The target is a protein from a Gammaproteobacteria bacterium, annotated as auxin-binding, and this sequence may be just one domain of it. The site spans several strands and their neighbouring loops.

Target sequence: MFLMNPAAGDAAETSDGSTPVDSEQGLFKVSYRSSLEPIVINEMHEWVLHVSTPDGQAVDDASISIAGGMPAHNHGLPTNPQVTENLGNGSYRVEGLRFHMRGDWEIVIDISAGEQADRVRIAIRL

The starting binder was a nanobody that the model could not place with confidence: QVQLVETGGGLVQPGGSLKLSCAASGSISSFSYLGWYRQAPGKQRELVATMQNGVPYISEDSVKGRFTISRDNAKNTVYLQMNSLKPEDTAVYYCNAIGPGPRGKDYWGQGTQVTVSS

Co-folded model of the target and the binder:
Amino acid sequence: MFLMNPAAGDAAETSDGSTPVDSEQGLFKVSYRSSLEPIVINEMHEWVLHVSTPDGQAVDDASISIAGGMPAHNHGLPTNPQVTENLGNGSYRVEGLRFHMRGDWEIVIDISAGEQADRVRIAIRL
Amino acid sequence: QVQLVETGGGLVQPGGSLKLSCAASGSISSFSYLGWYRQAPGKQRELVATMQNGVPYISEDSVKGRFTISRDNAKNTVYLQMNSLKPEDTAVYYCNAIGPGPRGKDYWGQGTQVTVSS
Repeated sequence: MFLMNPAAGDAAETSDGSTPVDSEQGLFKVSYRSSLEPIVINEMHEWVLHVSTPDGQAVDDASISIAGGMPAHNHGLPTNPQVTENLGNGSYRVEGLRFHMRGDWEIVIDISAGEQADRVRIAIRL
Repeated sequence: QVQLVETGGGLVQPGGSLKLSCAASGSISSFSYLGWYRQAPGKQRELVATMQNGVPYISEDSVKGRFTISRDNAKNTVYLQMNSLKPEDTAVYYCNAIGPGPRGKDYWGQGTQVTVSS
């Protein structure tokens, strides 16, 4: 199973969110900052996402959806995180983050801006 | 504002059973997440069982097959049935609920002590 994701093997060992991750089709770059540093389980918190084009231009008109889960446990986040504020300059506040158990999490971010749509998968090891 | 109160703890011999109750002061039917946690002396609080969107989950192999989570919406109560209890199940057991939406409140009870000892 892990052999089918070679790009994530070396790059996914630890992510602090500050290094942008390329979306799957390469249309966007996404980074995040968590209000908890480090992220701890059972604590409600928020992220600020930054969305840019591949050449570094801020994306201010994105529609963003967030979902998460634990592939090994076949269940999602205990909450329903959503963008609650467009902060400008490509930054978006996401409220409602809460990880309820230790292990490997995958946060899936779907981004739509204009005619473009793409997906980022962020690995969180807790 | 919802308050959660756990009951049903106590002293029990190994192999015994207990049923914990978590009574809510308000409706829990709209809550997407209900959970039971435990904290043994000197350890971090750990997840035991959840009911998320009506789907139960037991978090650890050590309790699978022995513990069951359920709820009764008419009584605004969540249960943890604990069978075949072992000394390592000794802990304070906490009920947790999370309200709907990204700003949903995170509610915790005060806990109920479970002690498994001969």

Structures and outcomes alike were computed, not measured, with each effect judged by comparing predicted interfaces. Numbering is sequential along each chain, not an antibody scheme. Every change was made to the nanobody's working design, meaning the best one so far.

The takeaway for Gln52Trp/Ile98Thr/Arg103His was that predicted binding deteriorated. Neither this mutant, altered in CDR2 and CDR3, nor its parent had a reliable pose, so contacts could not explain the drop. The starting sequence stayed.

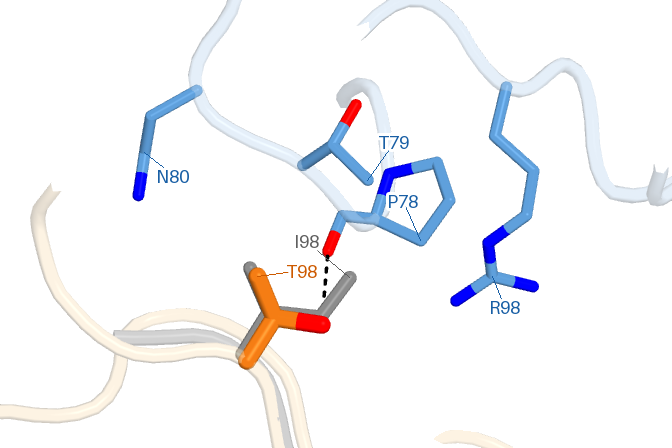
Ile98Thr near target Pro78, Thr79, Asn80 and Arg98, with the old binder laid onto the new pose (old side chain gray, new orange, target blue). Each close-up shows one of several predicted models, with close polar atoms joined by dashes; only those that persist from model to model count as bonds in the text.

Tyr33Thr was flagged as probably much tighter than the working design. A credible pose emerged, with this CDR1 threonine resting against target Pro78 and hydrogen bonding to its backbone. A short hydroxyl-bearing side chain may have fitted where the tyrosine ring could not. This became the working design.

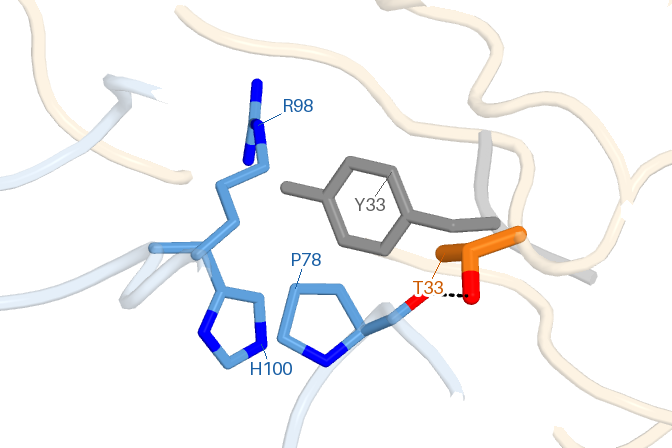
Tyr33Thr with target Pro78, Arg98 and His100.

Against the working design, Tyr57Asn/Ile98Val/Pro102Ile/Arg103Gln lost heavily on predicted affinity. In the parent, CDR2's Tyr57 had leaned on target His75. In CDR3, Ile98 had met target Pro78, Thr79 and Arg98, Pro102 had lain along the target's strands, and Arg103 had formed a salt bridge with target Glu95. The mutant had no dependable pose and was dropped, with no single change identifiable as the cause.

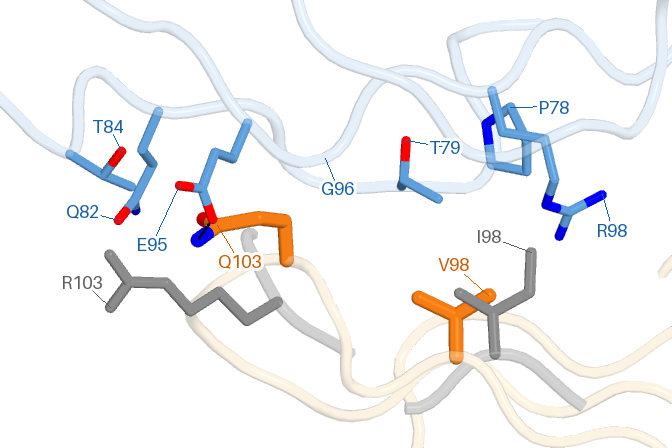
Ile98Val and Arg103Gln with target Pro78, Thr79, Glu95, Arg98 and nearby residues.

Per the model, Thr50Leu/Ile98Leu/Arg103Gln/Asp106Lys probably lowered affinity sharply. Glutamine could not reproduce Arg103's charge pairing with target Glu95, and lysine put a positive charge where Asp106 had paired with target Arg98. Lost charge complementarity was a plausible cause, though the two leucines may have contributed. The pose became uncertain and the mutant was discarded.

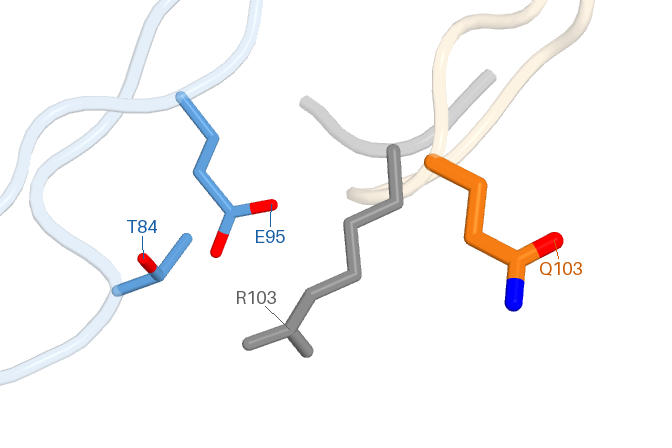
Arg103Gln with target Thr84 and Glu95, the mutant laid onto the earlier design's pose.

For Gly104Pro, the upshot was better predicted binding. The CDR3 glycine had only grazed target Met44, whereas proline nestled against both Met44 and Gly96. Its ring offered nonpolar surface and may have stiffened the loop. Elsewhere, Gln52 gained hydrogen bonds to target His75 and His100, and Tyr57 to target His73, although Pro102 came off target Glu95. The proline was kept.

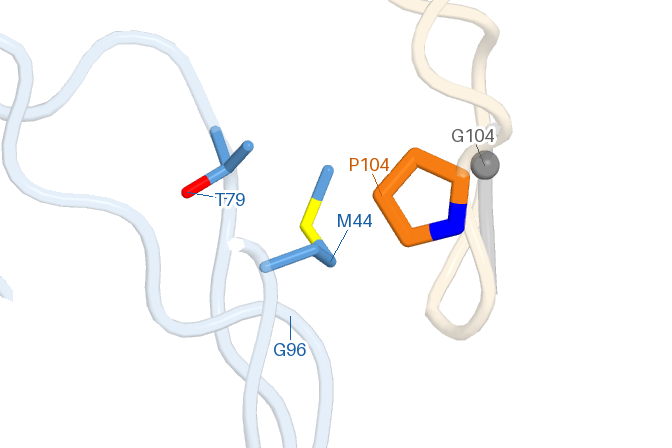
Gly104Pro with target Met44, Thr79 and Gly96.

Tyr57Phe/Ser59Gln/Arg103Ser came up as probably far looser than the working design. Phenylalanine still lay against target His75 but lacked the hydroxyl to bond with His73. Position 59 touched target Met101 either way, and Ser103 offered target Glu95 a hydrogen bond in place of the salt bridge. Gln52 also lost its histidine hydrogen bonds. These polar losses together may explain the result, and nothing was retained.

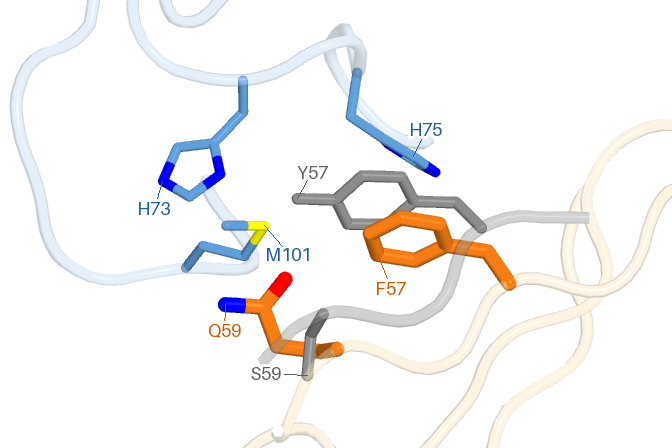
Tyr57Phe and Ser59Gln with target His73, His75 and Met101.

Compared with the working design, Ser32Gly/Thr50Asn/Pro102Lys won on predicted affinity. The contacts did not show why. Position 32 gave up a faint touch on target Pro78, position 50 still only skimmed target His75 and His100, and lysine brushed target Gln82 and Thr84 where proline had sat firmly. All three changes were carried forward.

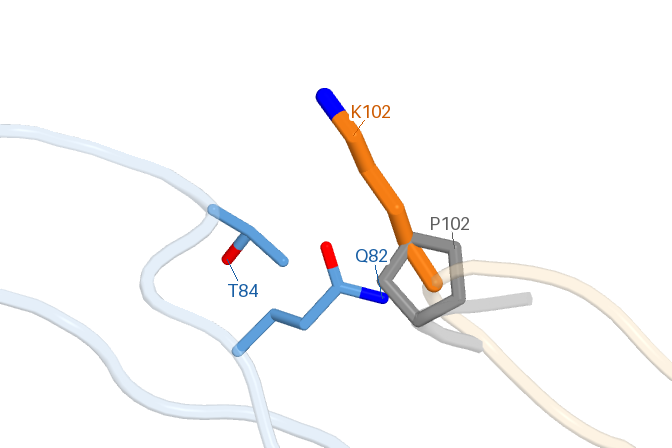
Pro102Lys with target Gln82 and Thr84.

According to the model, Asn50His/Gln52Leu/Lys102Leu/Arg103Asn probably cut affinity severely, and no trustworthy pose remained. Gln52 had hydrogen bonded to target His75 and His100 and to the backbone of Gly76 and Leu77, which a leucine side chain cannot do. The salt bridge from Arg103 was removed too, so blame could not be assigned to one change. The working design stood.

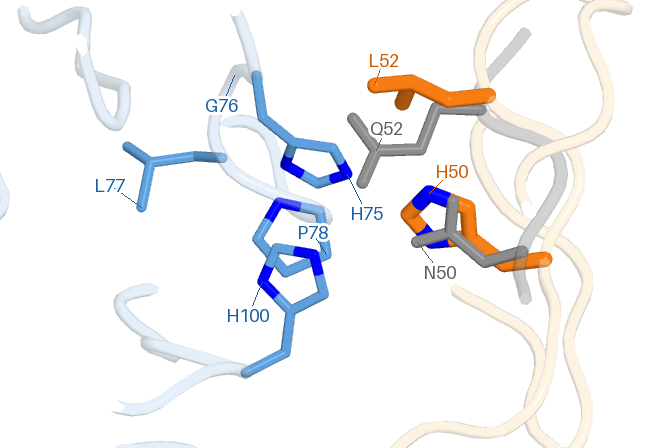
Gln52Leu and Asn50His with target His75, Gly76, Leu77, Pro78 and His100.

The verdict on Gly101Leu was that predicted binding deteriorated badly. This CDR3 glycine had made only glancing contact with target Gln82, and with leucine the model could not settle on a pose. Perhaps the loop, with the neighbours it then had, could not accommodate a side chain there. Glycine stayed.

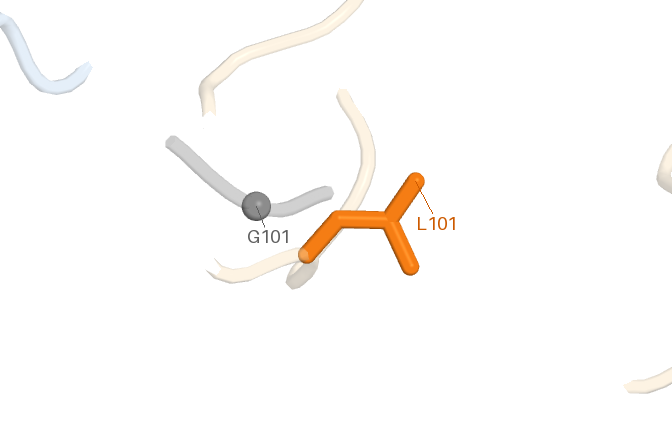
Gly101Leu, with no target residue close enough to draw.

Tyr57Ser registered as probably much looser than the working design. Tyrosine had bonded to target His73 and lain against His75 and Met101, while the much shorter serine made no lasting contact. The nanobody shifted, gaining hydrogen bonds from the Arg45 backbone to target Asn42 and from Asn50 to the target Pro78 backbone, but pulling Thr33 off Pro78. Those gains apparently did not cover the losses in this sequence, and the mutant was set aside.

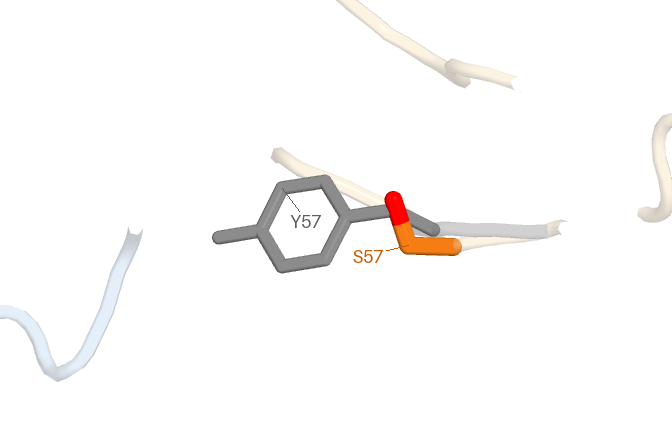
Tyr57Ser, with the old binder laid onto the new pose and no target residue close enough to draw.

Next to the working design, Thr33Ile lost by a wide margin on predicted affinity, with no convincing pose. Isoleucine is branched like threonine but is larger and has no hydroxyl for the target Pro78 backbone. Either difference could have mattered, and threonine remained.

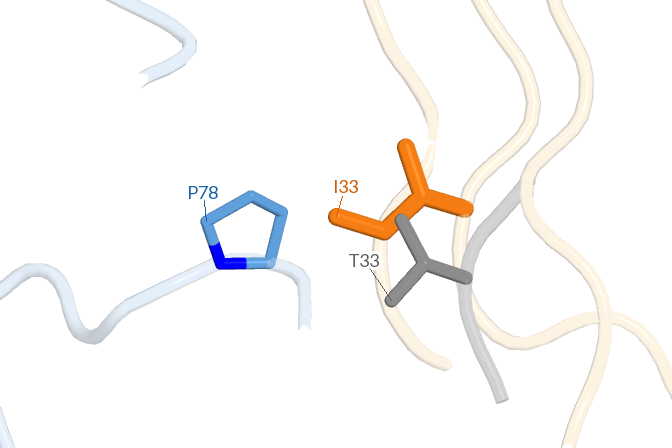
Thr33Ile with target Pro78.

In the model, Pro104Ser probably reduced affinity greatly. Proline's snug fit against target Met44 and Gly96 gave way to light contacts with Met44, Thr79 and Asn80. A few contacts formed elsewhere, but Gln52 stopped packing against target Pro78, and Ile98 against target Arg98. Proline had now outranked both glycine and serine, suggesting that its rigid, nonpolar ring mattered, and it stayed.

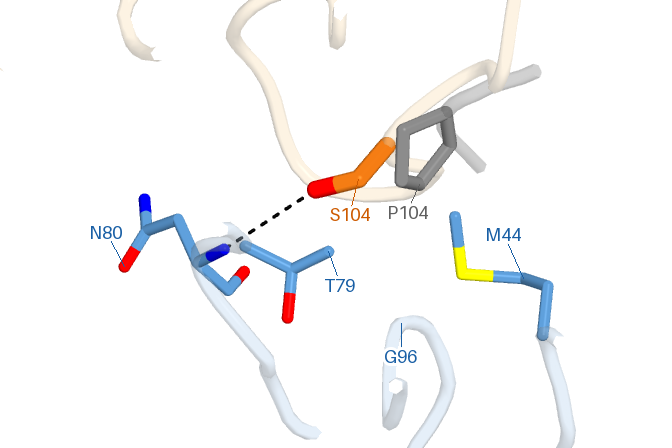
Pro104Ser with target Met44, Thr79, Asn80 and Gly96.

The takeaway for Gln52Thr/Tyr57Ser/Lys102Arg was a steep decline in predicted binding. Two CDR2 side chains that had engaged the target's histidines were shortened together, while lightly engaged position 102 kept its charge. No reliable pose was found. Since Tyr57Ser alone had already fared badly, this said little about the other two changes, and none was adopted.

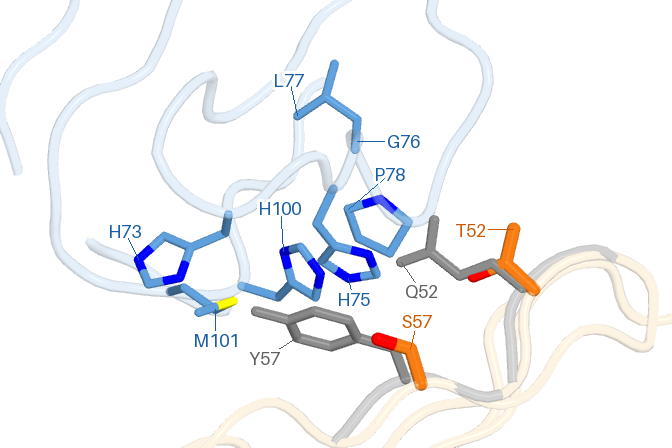
Gln52Thr and Tyr57Ser with target His73, His75, His100 and nearby residues, the mutant laid onto the earlier design's pose.

Thr33Gly was flagged as probably far looser than the working design. Glycine lost the hydrogen bond to target Pro78 and hardly reached that residue. With tyrosine and isoleucine also ranking below threonine, the position seemed to need a compact polar side chain, and threonine was kept.

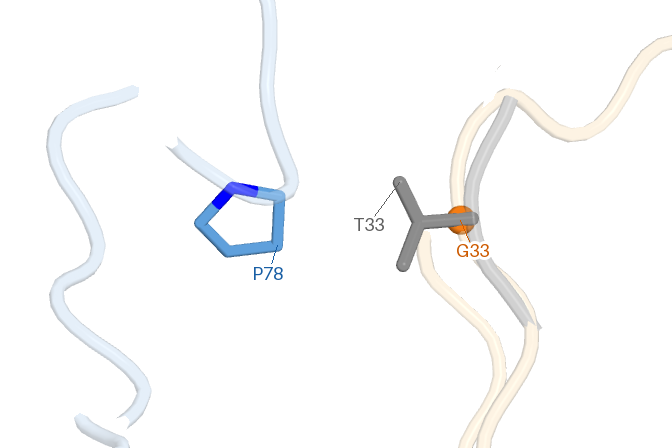
Thr33Gly with target Pro78, the old binder laid onto the new pose.

Against the working design, Tyr57Ser/Ile98Val/Gly101Leu/Lys102Pro won on predicted affinity and took its place. The pose shifted, and Ser57 again made no stable contact. Val98 sat against target Met44, whereas isoleucine had met Pro78, Thr79 and Arg98. Leu101 spread over target Gln82, Thr84 and Glu95, and the restored Pro102 rested on Thr84. Thr33 moved from target Pro78 to Thr79, Tyr37 lost its hydrogen bond to target Arg98, and the Arg45 and Asn50 hydrogen bonds seen with Tyr57Ser alone returned.

Tyr57Ser and Gly101Leu had each been very unfavourable alone in this same parent, so their effects depended on context. Possibly the reshaped CDR3 suited the shifted pose, but no mutant isolated the source of the gain.

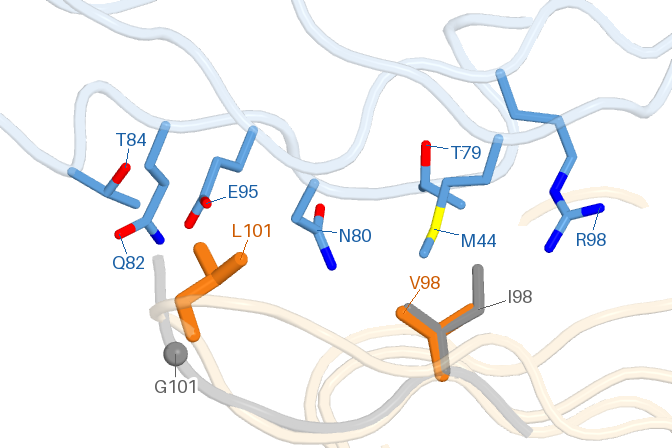
Ile98Val and Gly101Leu with target Met44, Gln82, Thr84, Glu95 and nearby residues, the old binder laid onto the new pose.

That mutant was the best overall, with a confidently modelled interface and far better predicted binding than the start: QVQLVETGGGLVQPGGSLKLSCAASGSISSFGTLGWYRQAPGKQRELVANMQNGVPSISEDSVKGRFTISRDNAKNTVYLQMNSLKPEDTAVYYCNAVGPLPRPKDYWGQGTQVTVSS

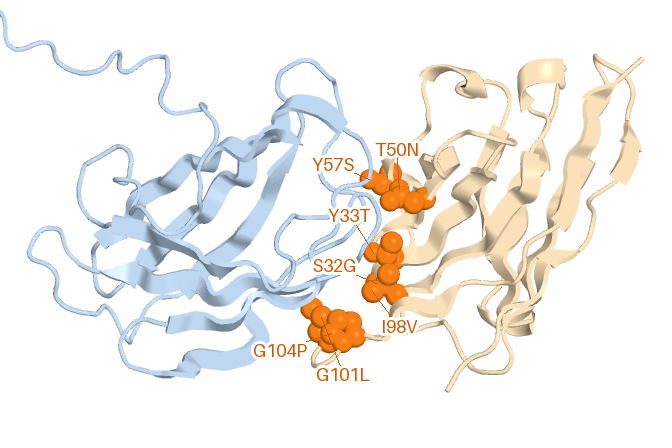
The final complex, with the target pale blue, the binder pale orange and side chains that differ from the start as orange spheres.

For this target, the predictions favor a compact, polar threonine at binder position 33, beside the target's Pro78 and Thr79, and a rigid proline at 104 against target Met44. Single changes supported both. The final model also used the amides of Asn50 and Gln52 to bond with the backbone of target Pro78 and Leu77. Nonpolar CDR3 side chains at 98, 101 and 102 covered target Met44 and the Gln82, Thr84 and Glu95 patch. Asp106 and Asn96 engaged target Arg98, while framework residues Tyr37, Gln44, Arg45 and Leu47 reached target Asn42, His100 and Arg102.

The predictions argue against tyrosine, isoleucine or glycine at binder position 33, and glycine or serine at 104. Replacing Arg103 or reversing the charge at 106 also looked risky, though both were tested only in combinations, and Arg103 ended up bonding to target Glu95 through its backbone. Ser57 and Leu101 were favored only together, alongside Val98 and Pro102, so neither should be copied alone.